Substitutions in a nanobody against a TonB family protein

The target is a TonB family protein from Cellvibrionales.

Target sequence: MRKLVSCFSSLLMLFSYSVYAREFCEDEVPIKSVPPAYPRIESPVGHSGYVVIEFIIDYKGEVTSPKVVVAVSEPTGRFAEPFAEAAIAALNQWSYEPRQIACESSQKFVFELTE

Starting nanobody, numbered sequentially rather than by an antibody scheme: QVQLQESGGGSVQPGGSLTLSCAASGYTSSRRSMGWFRQAPGKENEGVAAIWPRVGFTTYADSVKGRFTISRDNAKDTVYLRMNSLKPEDTAIYYCASGVTFIDGSYSAKYWGQGTQVTVSS

Modelled complex:
């Protein structure tokens, strides 16, 4: 019983640290990055917008658990989802320096009118 | 756990100004997105403004653009909503929130404060 209580106490401390807070990345720069492809959707006007993705850089330097938290399209909202899909597809091809502990990061993608 | 505490609410005449504050505590509160929502009597909750500090991105509801400004003090884990040119339709309970998303014009949030009353009376 004492050994089980000690194991639970140690696990609880590790669990509390890991479960309630994940480290944020600091000054991370991708070693491989590609821009998102502008969506191929016919429209009488060009659209521009922004996507912000939150994600995890794992110990291998790979992008995991991407989550779109901002998706904006103008002049209409029609391209918000296509822009978000393009941004995720690009981000999944990115890589970072390997690290000992996974960290949380964010990236903004800007979509401009194409010609 | 994330804890959010609003302050700065009160009564003001139309055209007046107020600044709301939201103190955040908890492991991820100040490093994540934060925003303000409001609920007027008999109306649904609506997003007002939000900030994503790691990417320096802010957004506003169309109804408050040019009048309201969201800002953050990183040192104090505090988010502010400066409200200028207040109108009677701005009367609502204002909630601080964390874990905010803004997708295709719609705000949502994961963690909520208790709210502070703002009243704009003519």
């Amino acid at each position: 019983m004492r050994k089980l209580v000690s194991c639970f106490s140690s696990l609880l401390m590790l669990f509390s640290y890991s479960v309630y807070a994940r480290e944020f990345c600091e000054d991370e720069v991708p070693i491989k990055s590609v821009p998102p492809a502008y969506p191929r959707i016919e429209s009488p006007v060009g659209h521009s917008g922004y996507v912000v993705i939150e994600f995890i850089i794992d110990y291998k330097g790979e992008v995991t658990s991407p989550k779109v938290v901002v998706a904006v399209s103008e002049p209409t909202g029609r391209f918000a989802e296509p822009f978000a899909e393009a941004a995720i597809a690009a981000l999944n091809q990115w890589s970072y320096e390997p690290r000992q502990i996974a960290c949380e990061s964010s990236q903004k993608f800007v979509f401009e009118l194409t010609e | 756990q994330v804890q959010l505490q609003e302050s700065g609410g009160g009564s003001v005449q139309p055209g007046g100004s107020l600044t709301l504050s939201c103190a955040a505590s908890g492991y991820t509160s100040s490093r994540r997105s934060m925003g303000w929502f409001r609920q007027a009597p008999g109306k649904e909750n609506e997003g007002v403004a939000a900030i994503w500090p790691r990417v320096g991105f802010t957004t506003y509801a169309d109804s408050v653009k040019g009048r309201f400004t969201i800002s953050r003090d990183n040192a104090k884990d505090t988010v502010y909503l400066r409200m200028n040119s207040l109108k009677p339709e701005d009367t609502a309970i204002y909630y601080c929130a964390s874990g905010v998303t803004f997708i295709d014009g719609s705000y949502s949030a994961k963690y909520w404060g208790q709210g502070t009353q703002v009243t704009v009376s003519s």

All structures and outcomes here come from computational prediction, with nothing measured in a laboratory.

1. Following R32K, the complex shows essentially unchanged predicted binding. In the binder's CDR1, Arg32 rests against target Phe24 and forms a salt bridge with target Glu104. Lysine does the same, suggesting that either long, positively charged side chain can serve. The starting design remains the parent, the best design so far and the basis of the next mutant.

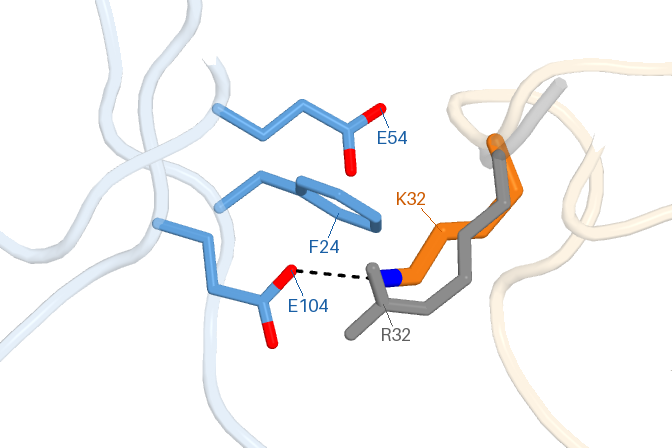
R32K near target Phe24, Glu54 and Glu104, with the old side chain in gray, the new one in orange and target residues in blue. In every panel, a dashed line is a polar contact in that particular model; the discussion ignores those that don't recur across predictions.

2. Under Y27W/W52I/D104L, predicted binding is far worse, and the parent is retained. Trp27 loses the tyrosine's contact with target Ala21, while Ile52 in CDR2 meets target Val52 and Val69 instead of Val70. In CDR3, Leu104 preserves the aspartate's backbone hydrogen bond to target Ala71 and its packing against Gly77 and Ala80. Binder Arg54 loses its salt bridge to target Glu28, although it and binder Ser33 gain hydrogen bonds. The decline cannot be assigned to any one substitution.

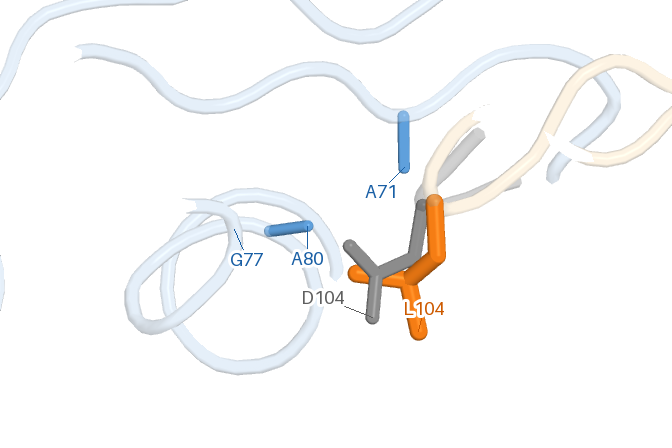
D104L beside target Ala71, Gly77 and Ala80.

3. If R31K/R32L/R54S is made in this binder, predicted binding goes down. Lys31 still lies against target Phe24, but Leu32 holds neither that ring nor target Glu104. In CDR2, the parent's Arg54 touches target Phe24, hydrogen-bonds to the Cys25 backbone and pairs with Glu28, whereas serine only grazes target Ser106. Removing salt bridges to this acidic surface without replacing them is the likely cost, and the mutant is set aside.

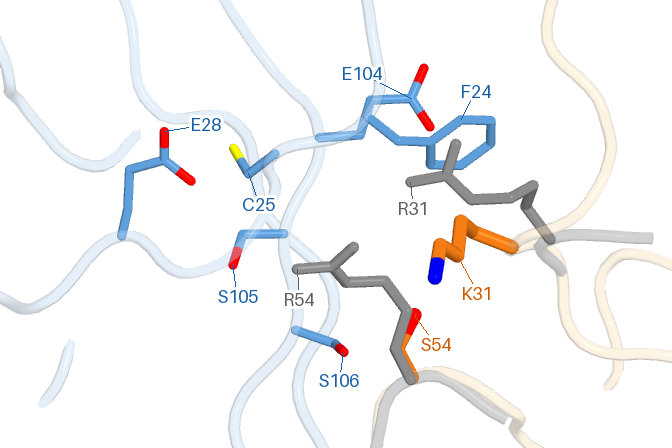
R54S and R31K with target Phe24, Cys25, Glu28 and Ser106.

4. Mutant Y27I/R31N/R54Q has decreased predicted affinity relative to the parent and is not kept. Ile27 and Asn31 let go of target Ala21 and Phe24, respectively. Gln54 hydrogen-bonds to the backbone of target Cys25 and Glu104 and touches Ser105, but its neutral amide cannot replace the salt bridge to Glu28. Binder Arg32 also loses its salt bridge. Extra packing by binder Phe57 and Phe102 apparently fails to compensate.

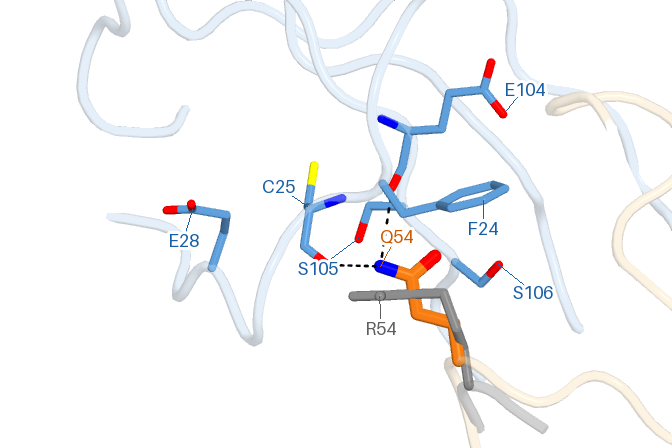
R54Q among target Phe24, Cys25, Glu28, Glu104 and Ser105.

5. The prediction for R31Y/R54K is affinity-neutral, so the parent stands. Tyr31 takes over the arginine's packing against target Phe24. Lys54 gives up its own contact with that ring but retains the hydrogen bond to target Cys25 and the salt bridge to Glu28. In this parent, reach and positive charge at position 54 seem to matter more than the guanidinium group itself.

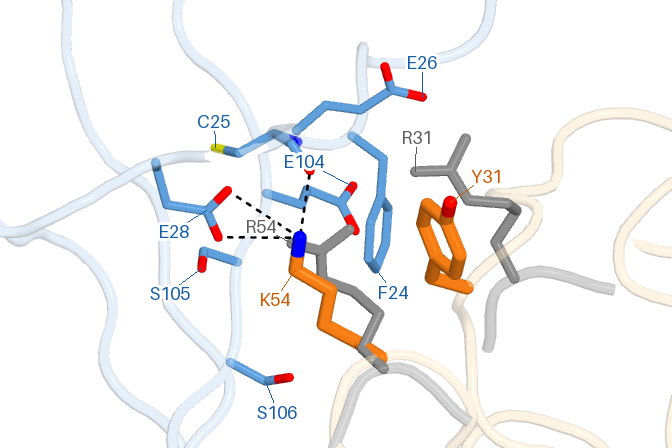
R54K and R31Y near target Phe24, Cys25 and Glu28.

6. Following T101W/D104T, the complex shows severely impaired binding in the model, and neither substitution is kept. Trp101 contacts target Val69, as threonine does. Thr104, however, loses the backbone hydrogen bond to target Ala71 and the packing against Gly77, and only brushes Ala71 and Ala80. A bulky indole at 101 or a β-branched residue at 104 may disturb how CDR3 lies along the target strand, despite a new contact between binder Ile103 and target Val68.

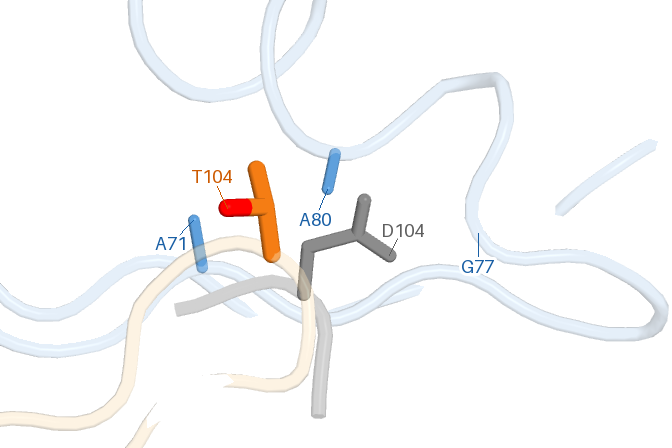
D104T beside target Ala71, Gly77 and Ala80.

7. Under R31K/R54I, binding is predicted to be worse, leaving the parent in place. Lys31 maintains contact with target Phe24. Ile54 abandons target Phe24, Cys25 and Glu28 for Val52 and Lys108, while neighboring binder Val55 loses its hold on target Val52, Ser106 and Lys108. The isoleucine appears to compete for a surface that is already covered, while sacrificing the arginine's polar interactions.

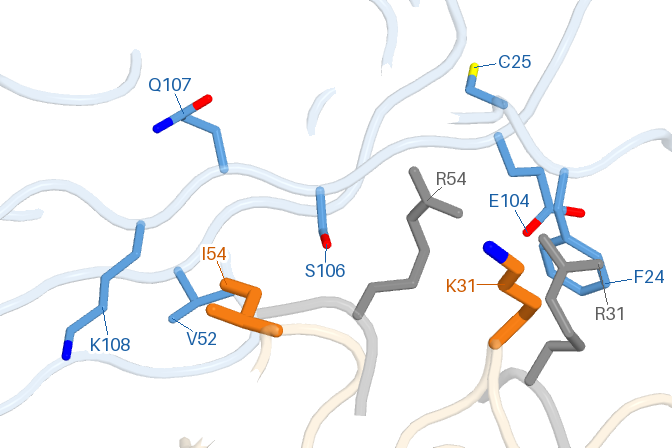
R54I and R31K with target Phe24, Cys25, Val52 and Lys108.

8. If R31S/R32K/I103V is introduced, computed binding goes down, and the mutant is dropped. Ser31 and Lys32 both still touch target Phe24, and the salt bridge to target Glu104 survives. Val103 settles against target Val70 and Ala71, on a strand that isoleucine only skims, while binder Asp104 loses contact with target Ala80. These small shifts do not clearly explain the result.

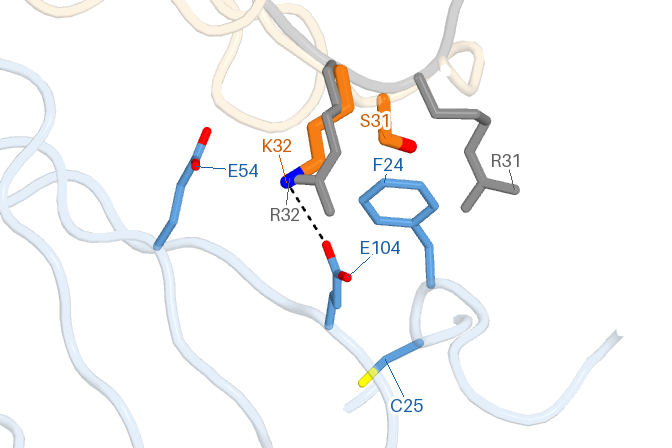
R32K and R31S near target Phe24, Cys25, Glu54 and Glu104.

9. Mutant R54K/I103L roughly matches the parent in predicted affinity and does not replace it. Lys54 again preserves the links to target Cys25 and Glu28. Leu103 fits more closely than isoleucine along target Val69, Val70 and Ala71, but binder Asp104 loses its backbone hydrogen bond to Ala71 and its contact with target Ala80. The added nonpolar packing may offset those losses.

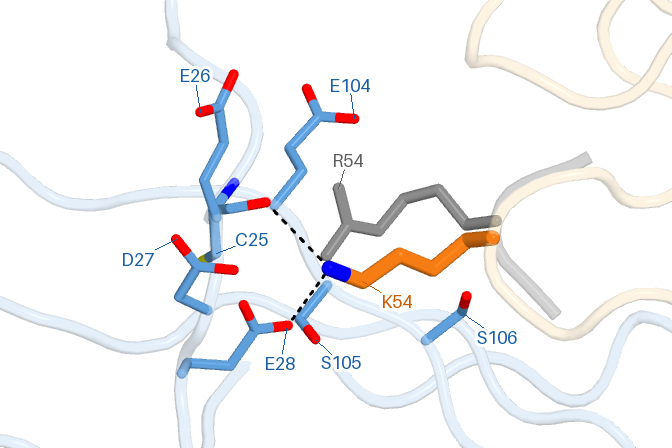
R54K beside target Cys25, Glu26, Asp27 and Glu28.

10. R54G/F102W/I103A is predicted to be strongly affinity-reducing and is discarded. The mutant cannot be placed reliably on the target, so its contacts are unknown. In the parent, Phe102 pairs its backbone with target Val69 and Ala71 and leans on Val72. Enlarging that ring, trimming its neighbor and removing the Arg54 side chain could unsettle CDR2 and CDR3 together.

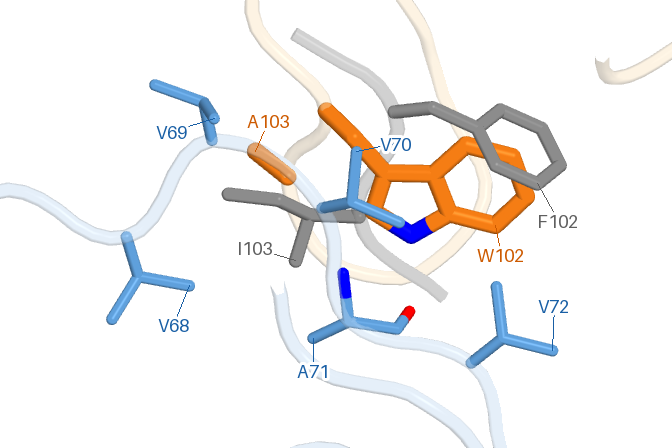
F102W and I103A, with the mutant laid onto the parent's pose beside target Val68 to Val72.

11. Following V55P/T101V/F102Y, the complex shows impaired predicted binding, and the parent is unchanged. Binder Val55 nestles among target Val52, Ser106, Gln107 and Lys108, a patch that proline hardly reaches. Val101 keeps the contact with target Val69, and Tyr102 keeps the backbone pairing while adding target Val70. Binder Arg54 switches its salt bridge from target Glu28 to Asp27. Proline, which also constrains the loop backbone, is the most plausible cause, though it is not tested alone.

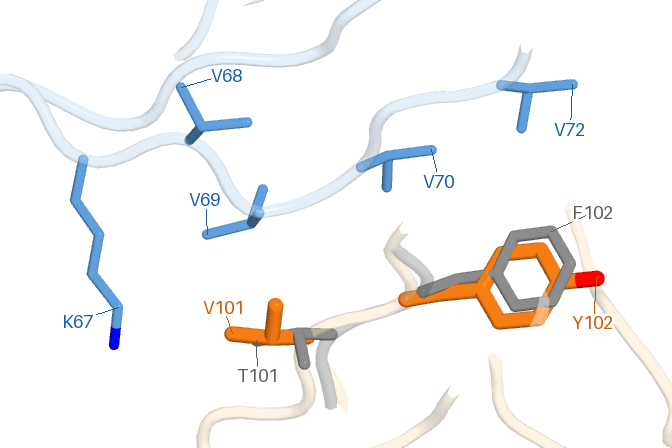
F102Y and T101V along target Val69, Val70 and Val72.

12. Under V55I/T101H/I103L, modelled binding is far worse, and the mutant is rejected. No dependable bound arrangement emerges to explain why. Leu103 is tolerated in mutant 9, so suspicion falls on the other substitutions or on the combination. Isoleucine may crowd the site that Val55 fills, and histidine may fit poorly against target Val69.

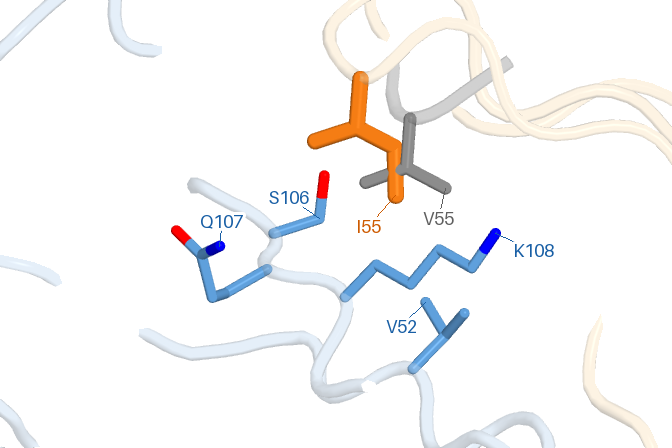
V55I with target Val52, Ser106, Gln107 and Lys108.

13. If G99R/F102Y is made, predicted binding goes up, and this mutant becomes the parent. Tyr102 reproduces the phenylalanine's backbone hydrogen bonds to target Val69 and Ala71 and its packing against Val72. Gly99 has no lasting target contact, whereas Arg99 just reaches target Glu104. Placing a positive charge near that acidic residue may help, but the contact is marginal and the two substitutions are not separated.

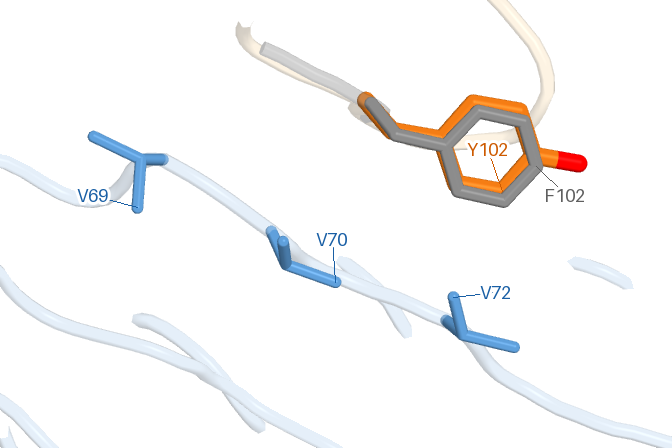
F102Y beside target Val69, Val70 and Val72.

14. Mutant R31Y/R54V has decreased predicted affinity relative to the new parent and is not carried forward. In this parent, Arg31 pairs with target Glu26 and Arg54 with target Glu28. Tyr31 retains only the packing against target Phe24, and Val54 makes just a glancing contact with target Ser106. Binder Arg99 also sits close to the like charge of target Lys67. Since Tyr31 is tolerated alongside Lys54 in mutant 5, the valine is the likelier liability.

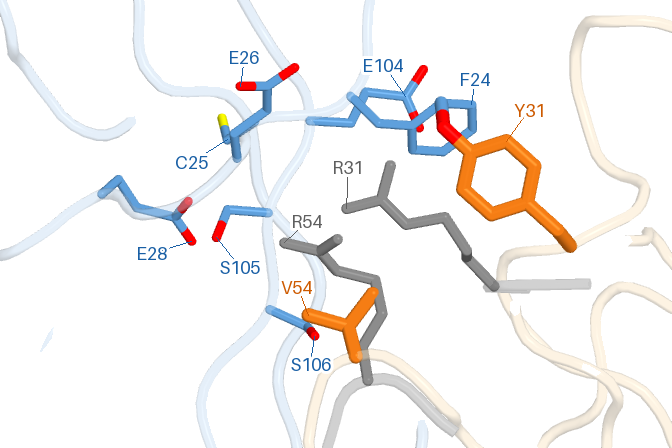
R54V and R31Y near target Phe24, Glu26, Glu28 and Ser106.

15. The prediction for T28V is affinity-neutral. Neither threonine nor the similarly shaped valine makes a persistent target contact from this CDR1 position, so exchanging a hydroxyl for a methyl group probably matters little to the interface. The parent keeps Thr28.

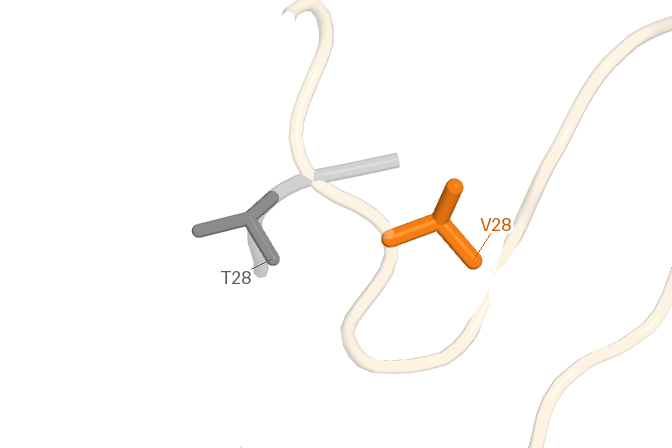
T28V, with the parent laid onto the mutant's pose and no target residue close enough to draw.

16. Following R31K/R32L/R54A, the complex shows improved predicted binding, and all three substitutions enter the parent. Lys31 pairs with target Asp27 in place of the arginine's contacts with Phe24 and Glu26. Leu32 and Ala54 give up the salt bridges to target Glu104 and Glu28 and only lightly touch Phe24 and Ser106, respectively. Elsewhere, binder Tyr27 now packs against target Phe24 and hydrogen-bonds to Glu104, and binder Arg99 gains a salt bridge to target Glu54. The contrast with the nearly identical substitutions of mutant 3 suggests that Arg99 supplies an alternative anchor, making the older arginines dispensable. Tyr102, or alanine rather than serine at 54, could also contribute.

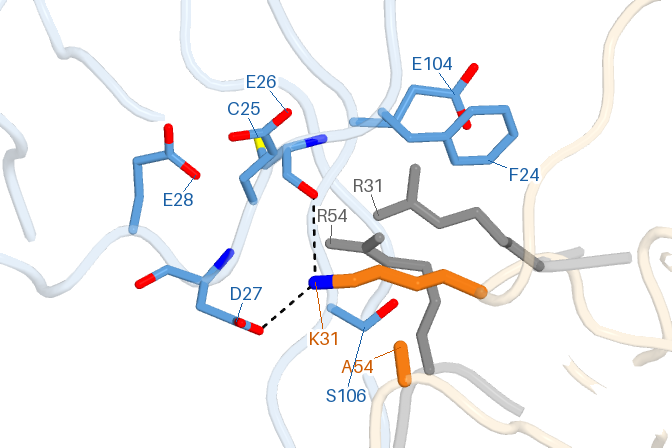
R31K and R54A with target Phe24, Glu26, Asp27, Glu28 and Ser106.

17. Under T28I/F57Y/R99S, predicted binding is worse, and the parent is retained. Ile28, like threonine in this parent, merely brushes target Phe24. Tyr57 adds target Tyr50 to the phenylalanine's contact with Val70. The conspicuous loss is at position 99, where arginine forms salt bridges with target Glu54 and Glu104 and the short, neutral serine reaches neither. This supports an anchoring role for Arg99 without isolating it.

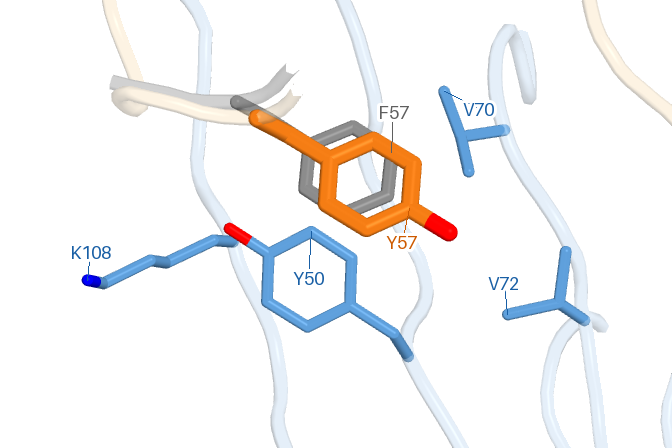
F57Y among target Tyr50, Val70, Val72 and Lys108.

18. If F57L is made, predicted binding goes up, and the substitution is kept. The parent's Phe57 rests on target Val70, while leucine engages Tyr50 as well. As a lone substitution, it can be credited with the gain. Tyr57 reaches the same residues in mutant 17, where other changes obscure its effect, so a better fit of the smaller aliphatic side chain remains an inference.

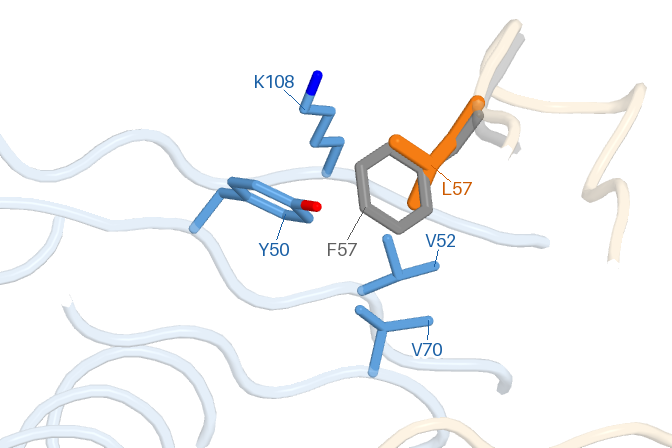
F57L among target Tyr50, Val52, Val70 and Lys108.

The best design overall is mutant 18, which carries R31K/R32L/R54A/F57L/G99R/F102Y. It is predicted to bind far better than the starting nanobody, and its interface is modelled with confidence.

Final sequence: QVQLQESGGGSVQPGGSLTLSCAASGYTSSKLSMGWFRQAPGKENEGVAAIWPAVGLTTYADSVKGRFTISRDNAKDTVYLRMNSLKPEDTAIYYCASRVTYIDGSYSAKYWGQGTQVTVSS

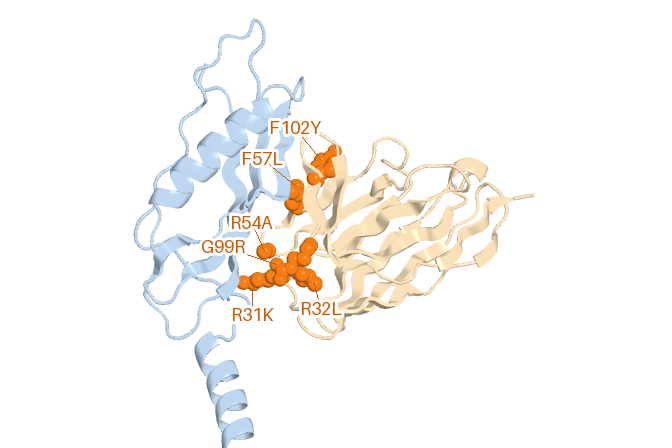
The whole final complex, with the target in pale blue, the binder in pale orange and side chains that differ from the start as orange spheres.

Against this target, the predictions favor a CDR3 that pairs with the strand from target Val69 to Val72. Binder Tyr102 and Asp104 supply the backbone hydrogen bonds, and Thr101 packs alongside. Tyrosine and phenylalanine both maintain the pairing at 102, whereas mutants with tryptophan there, a large ring at 101 or a replacement for Asp104 all fare much worse, always in company with other substitutions.

In CDR2, the predictions favor closely fitted nonpolar side chains: Trp52 on target Val70, Leu57 against target Tyr50 and Val70, and Val55 among target Val52, Ser106, Gln107 and Lys108. Proline or isoleucine at 55, and valine or isoleucine at 54, appear only in mutants with poorer predicted binding.

Around target Phe24, they favor CDR1 packing through Tyr27, Ser29 and Leu32. In the final complex, Tyr27 also hydrogen-bonds to target Glu104, and binder Lys31 to the backbone of target Cys25 and Glu26. The target's acidic residues are best met by long, positive side chains, notably binder Arg99 between target Glu54 and Glu104. The change to avoid is stripping charge from binder positions 32, 54 or 99 when no other residue takes over the salt bridging.